Target, the transcriptional regulator ClgR from Mycobacteriales: MNVALVDDPVRVGATVRALRESNGWALGKFSSVIGMSHGHLANIEAGRKRCTPEMARKIADVLGVPLAAITTGIAPEVIAG

Starting nanobody binder, numbered sequentially: QVQLVESGGGPVEAGGSLRLSCAASGRTFSIKVMAWFRQAPGKEREFLSVLFMRSGLTSIADSVKGRFTMSRDPAKITVYLQMNGLKPEDTAVYYCAAISRGPLSRIFEPSGYDDWGQGTQVTVSS

A model of the two together, with the target as the first chain:
């Protein structure tokens, strides 16, 4: 079953960037620790690419914040037939 | 408030393997990350790996990627460093460290860590 963050990707991305910067993380080191490319993380932060629940959990953990700081919920993704 | 005890060090031949352990006790519920560093004679402490306690996420230094793996025992606050393909250059005192307070952006620097073990010697002979 696929699940997705319920929040707007632009809002999620902006929150991730703000938390990363306020906690003193450079983008490159943060992306390396999370296990994603510099460009992929930049796209997530800009809201150009959706942050998956798995990525959100890793990001929250590395930032030392609860998942609730990043998203208001996770729900089943409805796949259009 | 957190006590860290390393074990598993010792002599090993080049190409061999060792598994280091670090057992944590005390206020272990506050630990956010546990990490391995090493210090060779005359050198500064070198970051090797970190494990984020909540998710189990690990990050490994490029210098040992593919040879070293960090893991944890899910039943206890114990982390491991599996070292394969050991070389004489890996000879060092290996340290376990933990962050319970402070920013996680300093996980690569020894000064970012609150608690340290006393270290375990690894000696790789040719």
């Amino acid at each position: 079953m696929n699940v997705a963050l319920v929040d707007d990707p632009v809002r999620v991305g902006a929150t991730v960037r703000a938390l990363r910067e306020s906690n003193g993380w450079a983008l490159g080191k943060f992306s390396s620790v999370i296990g994603m490319s510099h460009g992929h993380l930049a796209n997530i932060e800009a809201g150009r690419k959706r942050c998956t629940p798995e990525m959100a959990r890793k990001i929250a953990d590395v930032l030392g914040v609860p998942l609730a700081a990043i998203t208001t919920g996770i729900a089943p993704e409805v796949i259009a037939g | 408030q957190v006590q860290l005890v390393e074990s598993g060090g010792g002599p090993v031949e080049a190409g061999g393997s060792l598994r280091l352990s670090c057992a944590a006790s005390g206020r272990t519920f506050s630990i956010k990350v546990m990490a391995w560093f090493r210090q060779a004679p005359g050198k500064e402490r070198e970051f090797l790996s970190v494990l984020f306690m909540r998710s189990g996420l690990t990050s490994i230094a490029d210098s040992v990627k593919g040879r070293f793996t960090m893991s944890r025992d899910p039943a206890k606050i114990t982390v491991y460093l599996q070292m394969n393909g050991l070389k004489p250059e890996d000879t060092a005192v290996y340290y376990c460290a933990a962050i319970s307070r402070g920013p996680l952006s300093r996980i690569f620097e020894p000064s970012g860590y609150d608690d340290w073990g006393q270290g375990t010697q690894v000696t790789v002979s040719s």

All structures and effects on binding here were computational predictions, not measurements.

## Round 1: Phe52Val/Leu57Ile

In the binder's CDR2, Phe52 rested against target Val33, Asp61 and Val62, and Leu57 against target Lys58. With these edits, predicted affinity fell sharply, and no reliable complex emerged. Both replacements were hydrophobic but branched near the backbone, so reach and shape may have mattered beyond greasiness.

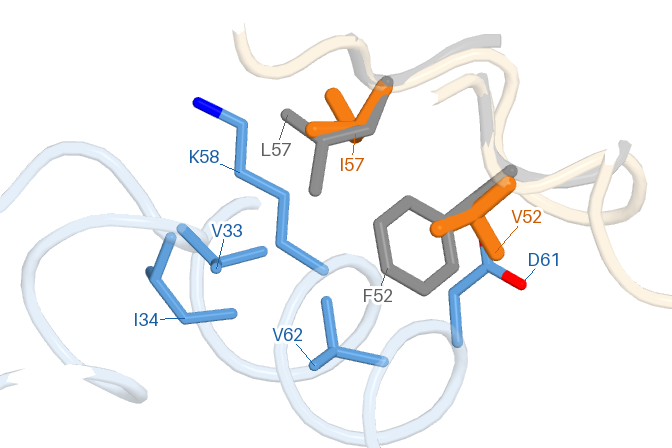
Phe52Val/Leu57Ile overlaid on the earlier pose near target Val33, Lys58 and Val62, with old side chains gray, new ones orange and target residues blue. The close-ups each come from a single predicted structure, whose polar contacts are dashed; the text follows the consensus of the predictions, so the two can differ.

## Round 2: Ser55Thr/Gly56Asn

In CDR2, Ser55 hydrogen-bonded to target Asp61, which Gly56 only grazed. The edits were predicted to strengthen binding, and this design became the running best. Thr55 kept the hydrogen bonds and also packed against target Arg57, while Asn56 found no stable partner. Threonine plausibly helped by adding a methyl group while retaining the hydroxyl, though it was not tested alone.

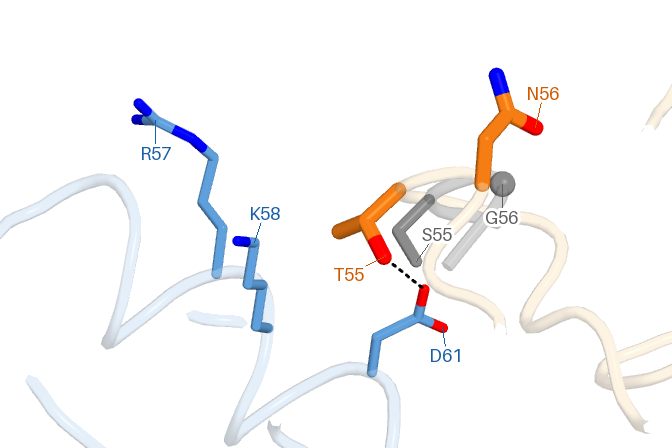
Ser55Thr/Gly56Asn beside target Arg57, Lys58 and Asp61.

## Round 3: Phe52Tyr/Phe108Trp

Phe52 lay on target Val33, Asp61 and Val62, and CDR3's Phe108 on target Trp25, Lys29 and Val33. The computed effect on binding was strongly negative, with no dependable pose. Both positions stayed aromatic, so the extra bulk or polarity may have fitted poorly around Val33.

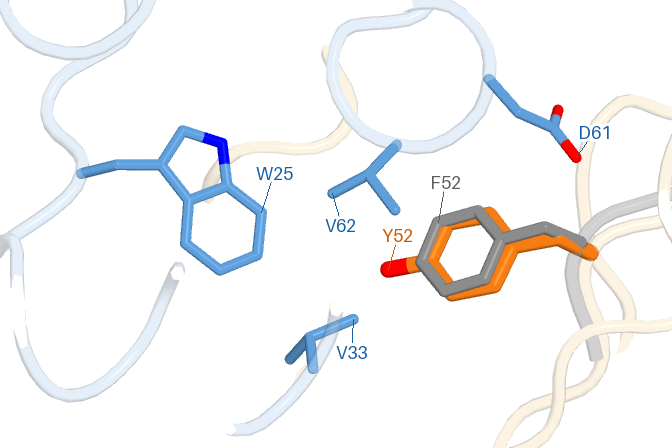
Phe52Tyr near target Trp25, Val33, Asp61 and Val62.

## Round 4: Arg54Asn/Leu104Tyr

CDR2's Arg54 hydrogen-bonded to target Asp61 and the backbone of target Val65. CDR3's Leu104 brushed target Trp25 and the stretch from Asp61 to Gly64. Against the running best, the variant was predicted to be worse. Asn54 merely packed against Asp61, and Tyr104 against Gly64. That new packing may not have repaid the lost hydrogen bonds.

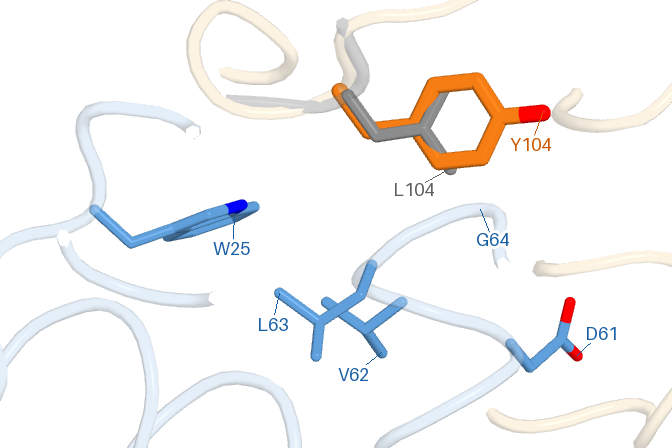
Leu104Tyr near target Trp25, Leu63 and Gly64.

## Round 5: Thr55Ile/Leu57Asn

Thr55 touched target Arg57 and hydrogen-bonded to Asp61, while Leu57 lay against target Ile34 and Lys58. After the edits, the binder was expected to hold far more loosely than the running best, and its placement was uncertain. Losing the hydroxyl beside Asp61, or making a packing residue polar, could each have been responsible.

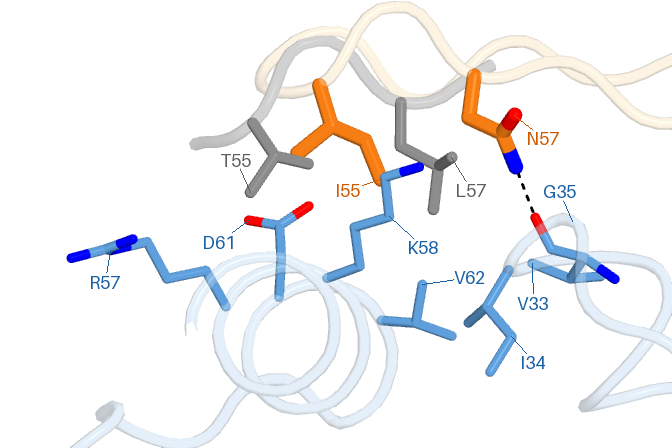
Thr55Ile/Leu57Asn near target Ile34, Arg57, Lys58 and Asp61.

## Round 6: Leu57Tyr/Ser105Trp/Phe108Trp

Leu57 contacted target Ile34 and Lys58, and Phe108 target Trp25, Lys29 and Val33. CDR3's Ser105 hydrogen-bonded to the target's Asn23 backbone and lay against Gly24 and Trp25. Predicted affinity dropped steeply, leaving no credible pose. Every side chain grew, so crowding was a possible cause.

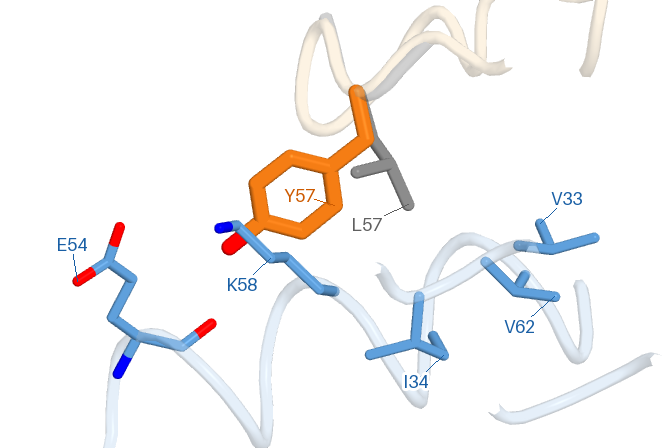
Leu57Tyr superimposed on the earlier pose near target Val33, Ile34 and Lys58.

## Round 7: Thr55Asp/Leu104Gly

Thr55 hydrogen-bonded to target Asp61, and Leu104 skimmed the target around Leu63 and Gly64. On this prediction, binding became much weaker, without a trustworthy complex. Asp55 may have been repelled by Asp61, while glycine removed a side chain and could have loosened CDR3.

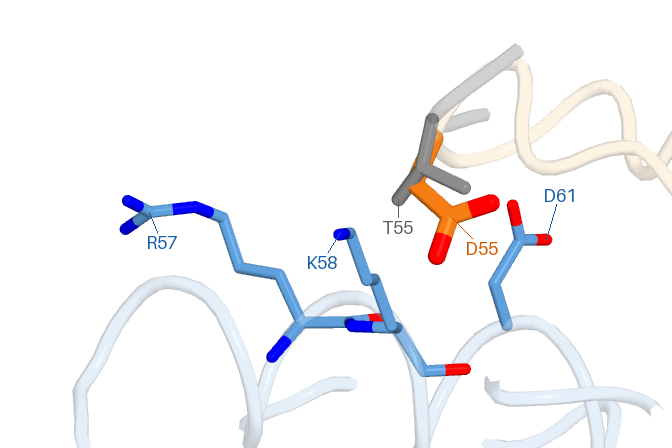
Thr55Asp overlaid on the earlier pose beside target Arg57, Lys58 and Asp61.

## Round 8: Lys32His/Met53Arg/Leu104Tyr

These residues made only glancing contacts with the target: CDR1's Lys32 with Gly64, CDR2's Met53 with Asp61, and Leu104 with Trp25 and Asp61 through Gly64. The computed effect was positive, and the edits joined those of round 2 in the running best.

His32 hydrogen-bonded to both the side chain and backbone of Asp61, Tyr104 packed against target Leu63 and Gly64, and Arg53 remained peripheral. Firmer contacts at 32 and 104 probably helped, though the credit could not be divided.

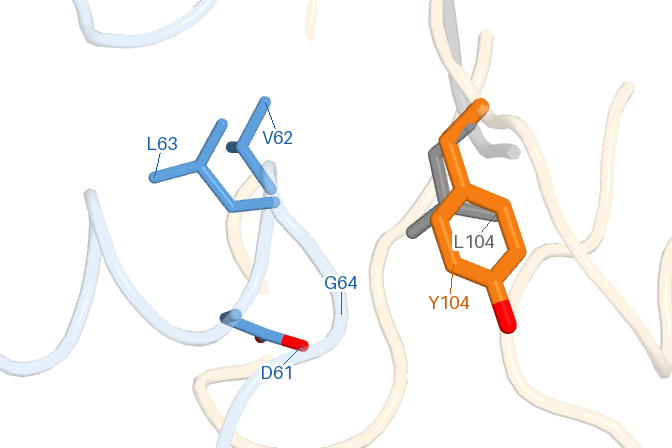
Leu104Tyr beside target Val62, Leu63 and Gly64.

## Round 9: Phe52Ile/Arg53Ser/Leu57Arg

Phe52 covered target Val33, Asp61 and Val62, Arg53 grazed Asp61, and Leu57 met target Val33, Ile34 and Lys58. The variant was predicted to bind less well than the running best, and its pose changed.

Ile52 kept only Val62, and Ser53 had no lasting contact. Arg57 hydrogen-bonded to the target backbone at Val62 and Leu63 and packed against Leu63 and Gly64. These bonds apparently did not make up for the lost hydrophobic packing around Val33.

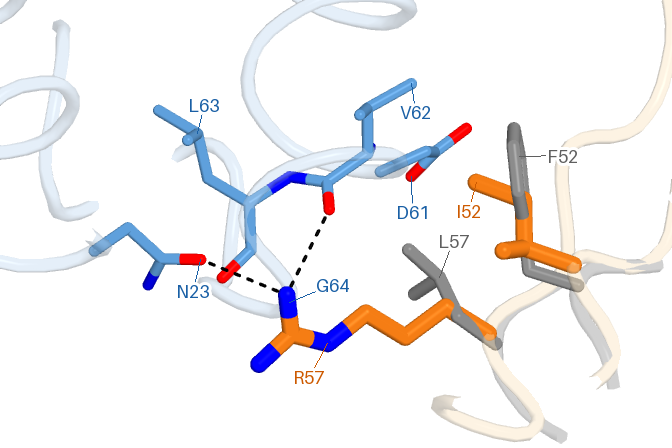
Phe52Ile/Leu57Arg near target Val62, Leu63 and Gly64, with the old binder laid onto the new pose.

## Round 10: Arg53Leu/Leu57Glu

Arg53 lightly touched target Asp61, and Leu57 sat against target Val33, Ile34 and Lys58. The modelled binder held far more loosely, with no convincing placement. Although glutamate might have paired with Lys58, its charge probably suited the neighbouring hydrophobic residues poorly.

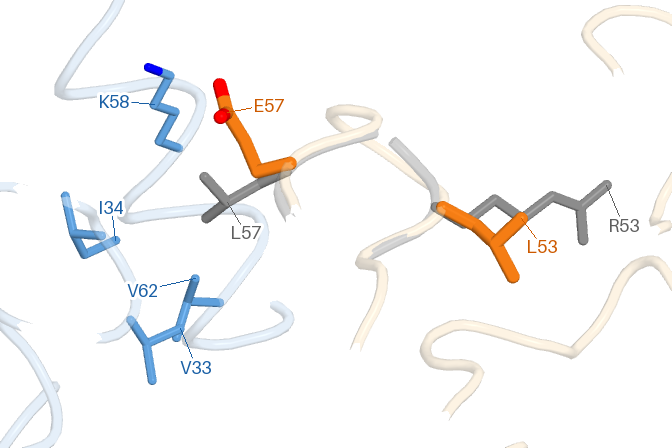
Arg53Leu/Leu57Glu superimposed on the earlier pose near target Val33, Ile34 and Lys58.

## Round 11: Phe52Leu/Arg53Lys/Phe108Tyr

Phe52 and Phe108 shared target Val33, reaching also to target Val62 and Trp25 respectively, while Arg53 skirted target Asp61. Expected affinity decreased greatly, and the pose was unreliable. These substitutions looked conservative, but losing one ring and adding a hydroxyl to the other may have spoiled a close fit.

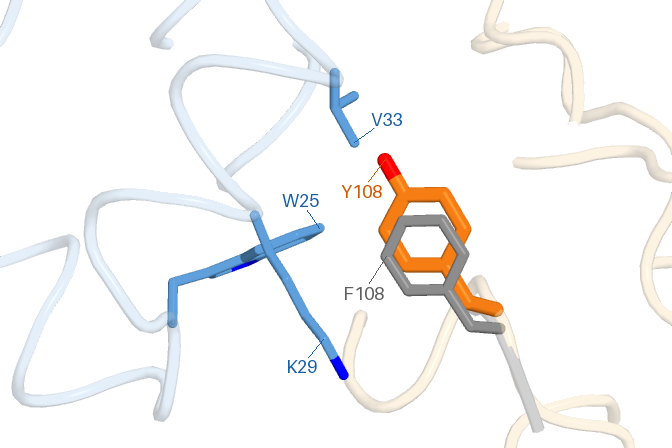
Phe108Tyr overlaid on the earlier pose beside target Trp25, Lys29 and Val33.

## Round 12: Phe52Leu/Arg53Leu/Phe108Pro

Again, Phe52 and Phe108 flanked target Val33, and Arg53 made slight contact with target Asp61. The prediction was for much weaker binding, with no well-defined complex. Removing both rings probably stripped away hydrophobic packing, and proline may also have distorted CDR3.

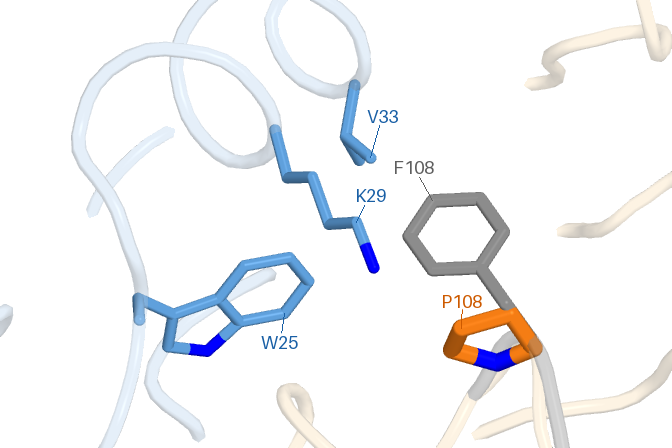
Phe108Pro placed on the earlier pose near target Trp25, Lys29 and Val33.

## Round 13: Leu57Asp/Tyr104Ser

Leu57 packed against target Val33, Ile34 and Lys58, and Tyr104 against target Leu63 and Gly64. The predicted effect was strongly negative, and the binder could not be placed with confidence. Shorter polar side chains probably covered these surfaces poorly.

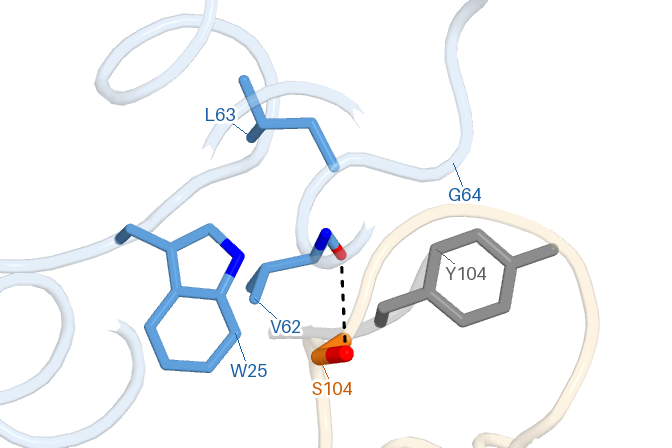
Tyr104Ser near target Val62, Leu63 and Gly64.

## Round 14: His32Arg/Ser59Gly

His32 hydrogen-bonded to target Asp61, and CDR2's Ser59 rested on target Val33. Compared with the running best, predicted binding was far worse.

Arg32 only brushed target Gly64, and Gly59 hardly reached Val33. Binder Arg54 lost hydrogen bonds to Asp61 and target Val65, and Thr55 lost target Arg57. Phe52 gained packing on target Trp25, and Tyr104 gained target Val62 and a backbone hydrogen bond with Leu63. These gains apparently could not offset the disruption around Asp61.

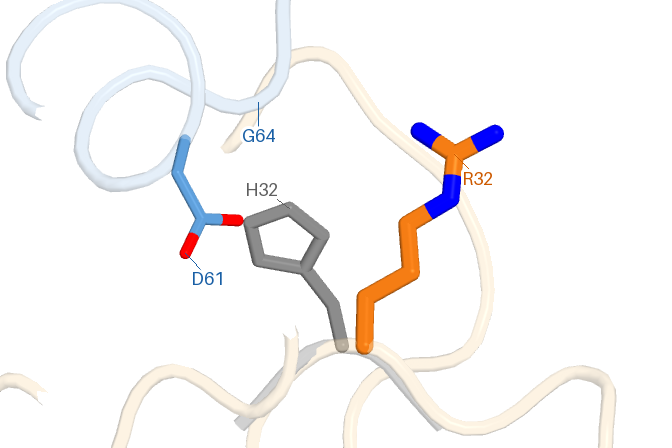
His32Arg near target Asp61 and Gly64.

## Round 15: Phe52Lys/Ser105Asn

Phe52 contacted target Val33, Asp61 and Val62, while Ser105 hydrogen-bonded to the target's Asn23 backbone beside Gly24 and Trp25. The edited binder was expected to grip far more weakly, and no reliable pose was found. Lysine put a charge beside the valines, and asparagine may have been too large for serine's site.

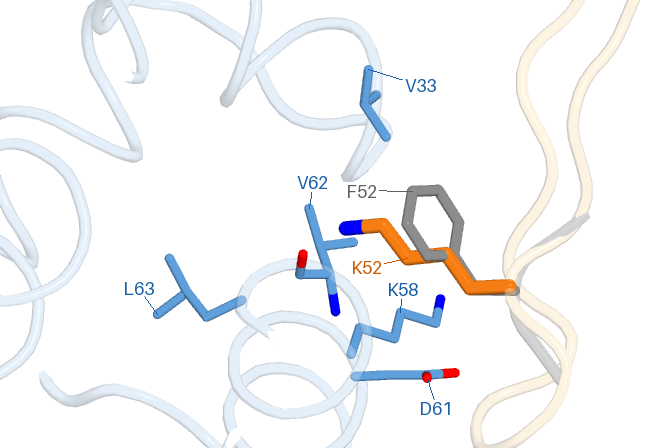
Phe52Lys overlaid on the earlier pose near target Val33, Asp61 and Val62.

## Round 16: Arg54Asn/Tyr104Phe

Arg54 hydrogen-bonded to target Asp61 and the Val65 backbone, and Tyr104 lay on target Leu63 and Gly64. Predicted affinity increased, making this the running best.

Asn54 gave up Val65 but bonded to Asp61 through both backbone and side chain. Phe104 kept the ring's packing, suggesting the hydroxyl was dispensable, and binder Pro103 gained contact with target Asn23. Asn54 had made no such bonds in round 4, so its value probably depended on its surroundings, which now included His32, Arg53 and Phe104.

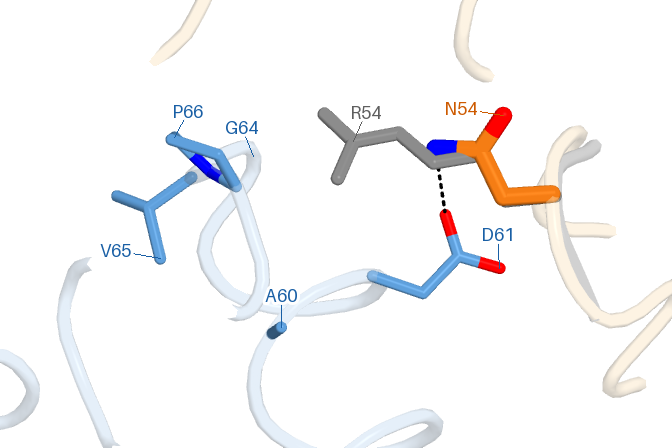
Arg54Asn beside target Asp61, Gly64 and Val65.

## The overall best design

The round 16 design carried Lys32His/Met53Arg/Arg54Asn/Ser55Thr/Gly56Asn/Leu104Phe. It was predicted to bind far better than the start, with a confidently modelled interface.

Final sequence: QVQLVESGGGPVEAGGSLRLSCAASGRTFSIHVMAWFRQAPGKEREFLSVLFRNTNLTSIADSVKGRFTMSRDPAKITVYLQMNGLKPEDTAVYYCAAISRGPFSRIFEPSGYDDWGQGTQVTVSS

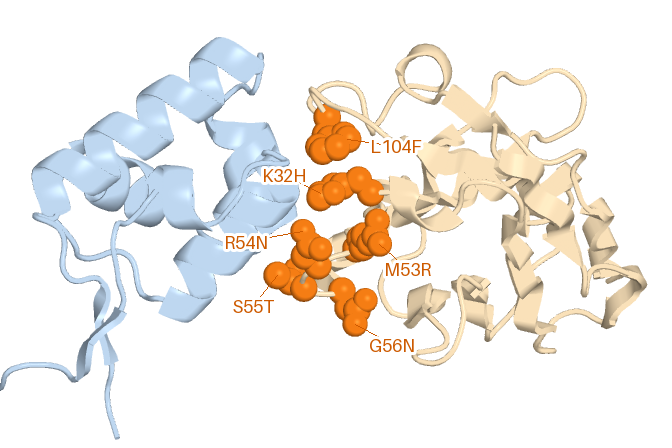
The final complex, with the target pale blue, the binder pale orange and side chains differing from the start as orange spheres.

## What the target wanted

The predictions favored neutral hydrogen-bonding side chains around the target's helical Asp61, supplied by binder His32, Asn54 and Thr55. They also favored hydrophobic cover of target Trp25, Val33, Ile34 and Val62 by binder Phe52, Leu57, Ile107 and Phe108. Every variant that changed 52, 57 or 108 fared worse, even with similar replacements, although none of those edits was tested alone.

At the margins, the predictions favored an aromatic ring at binder position 104 over target Leu63 and Gly64, small Ser105 against the target's Asn23 to Trp25 segment, and Ser59 on Val33. They argued against charge at 52 or 57, extra bulk at 105 or 108, very small residues at 104, and losing the hydroxyl at 55.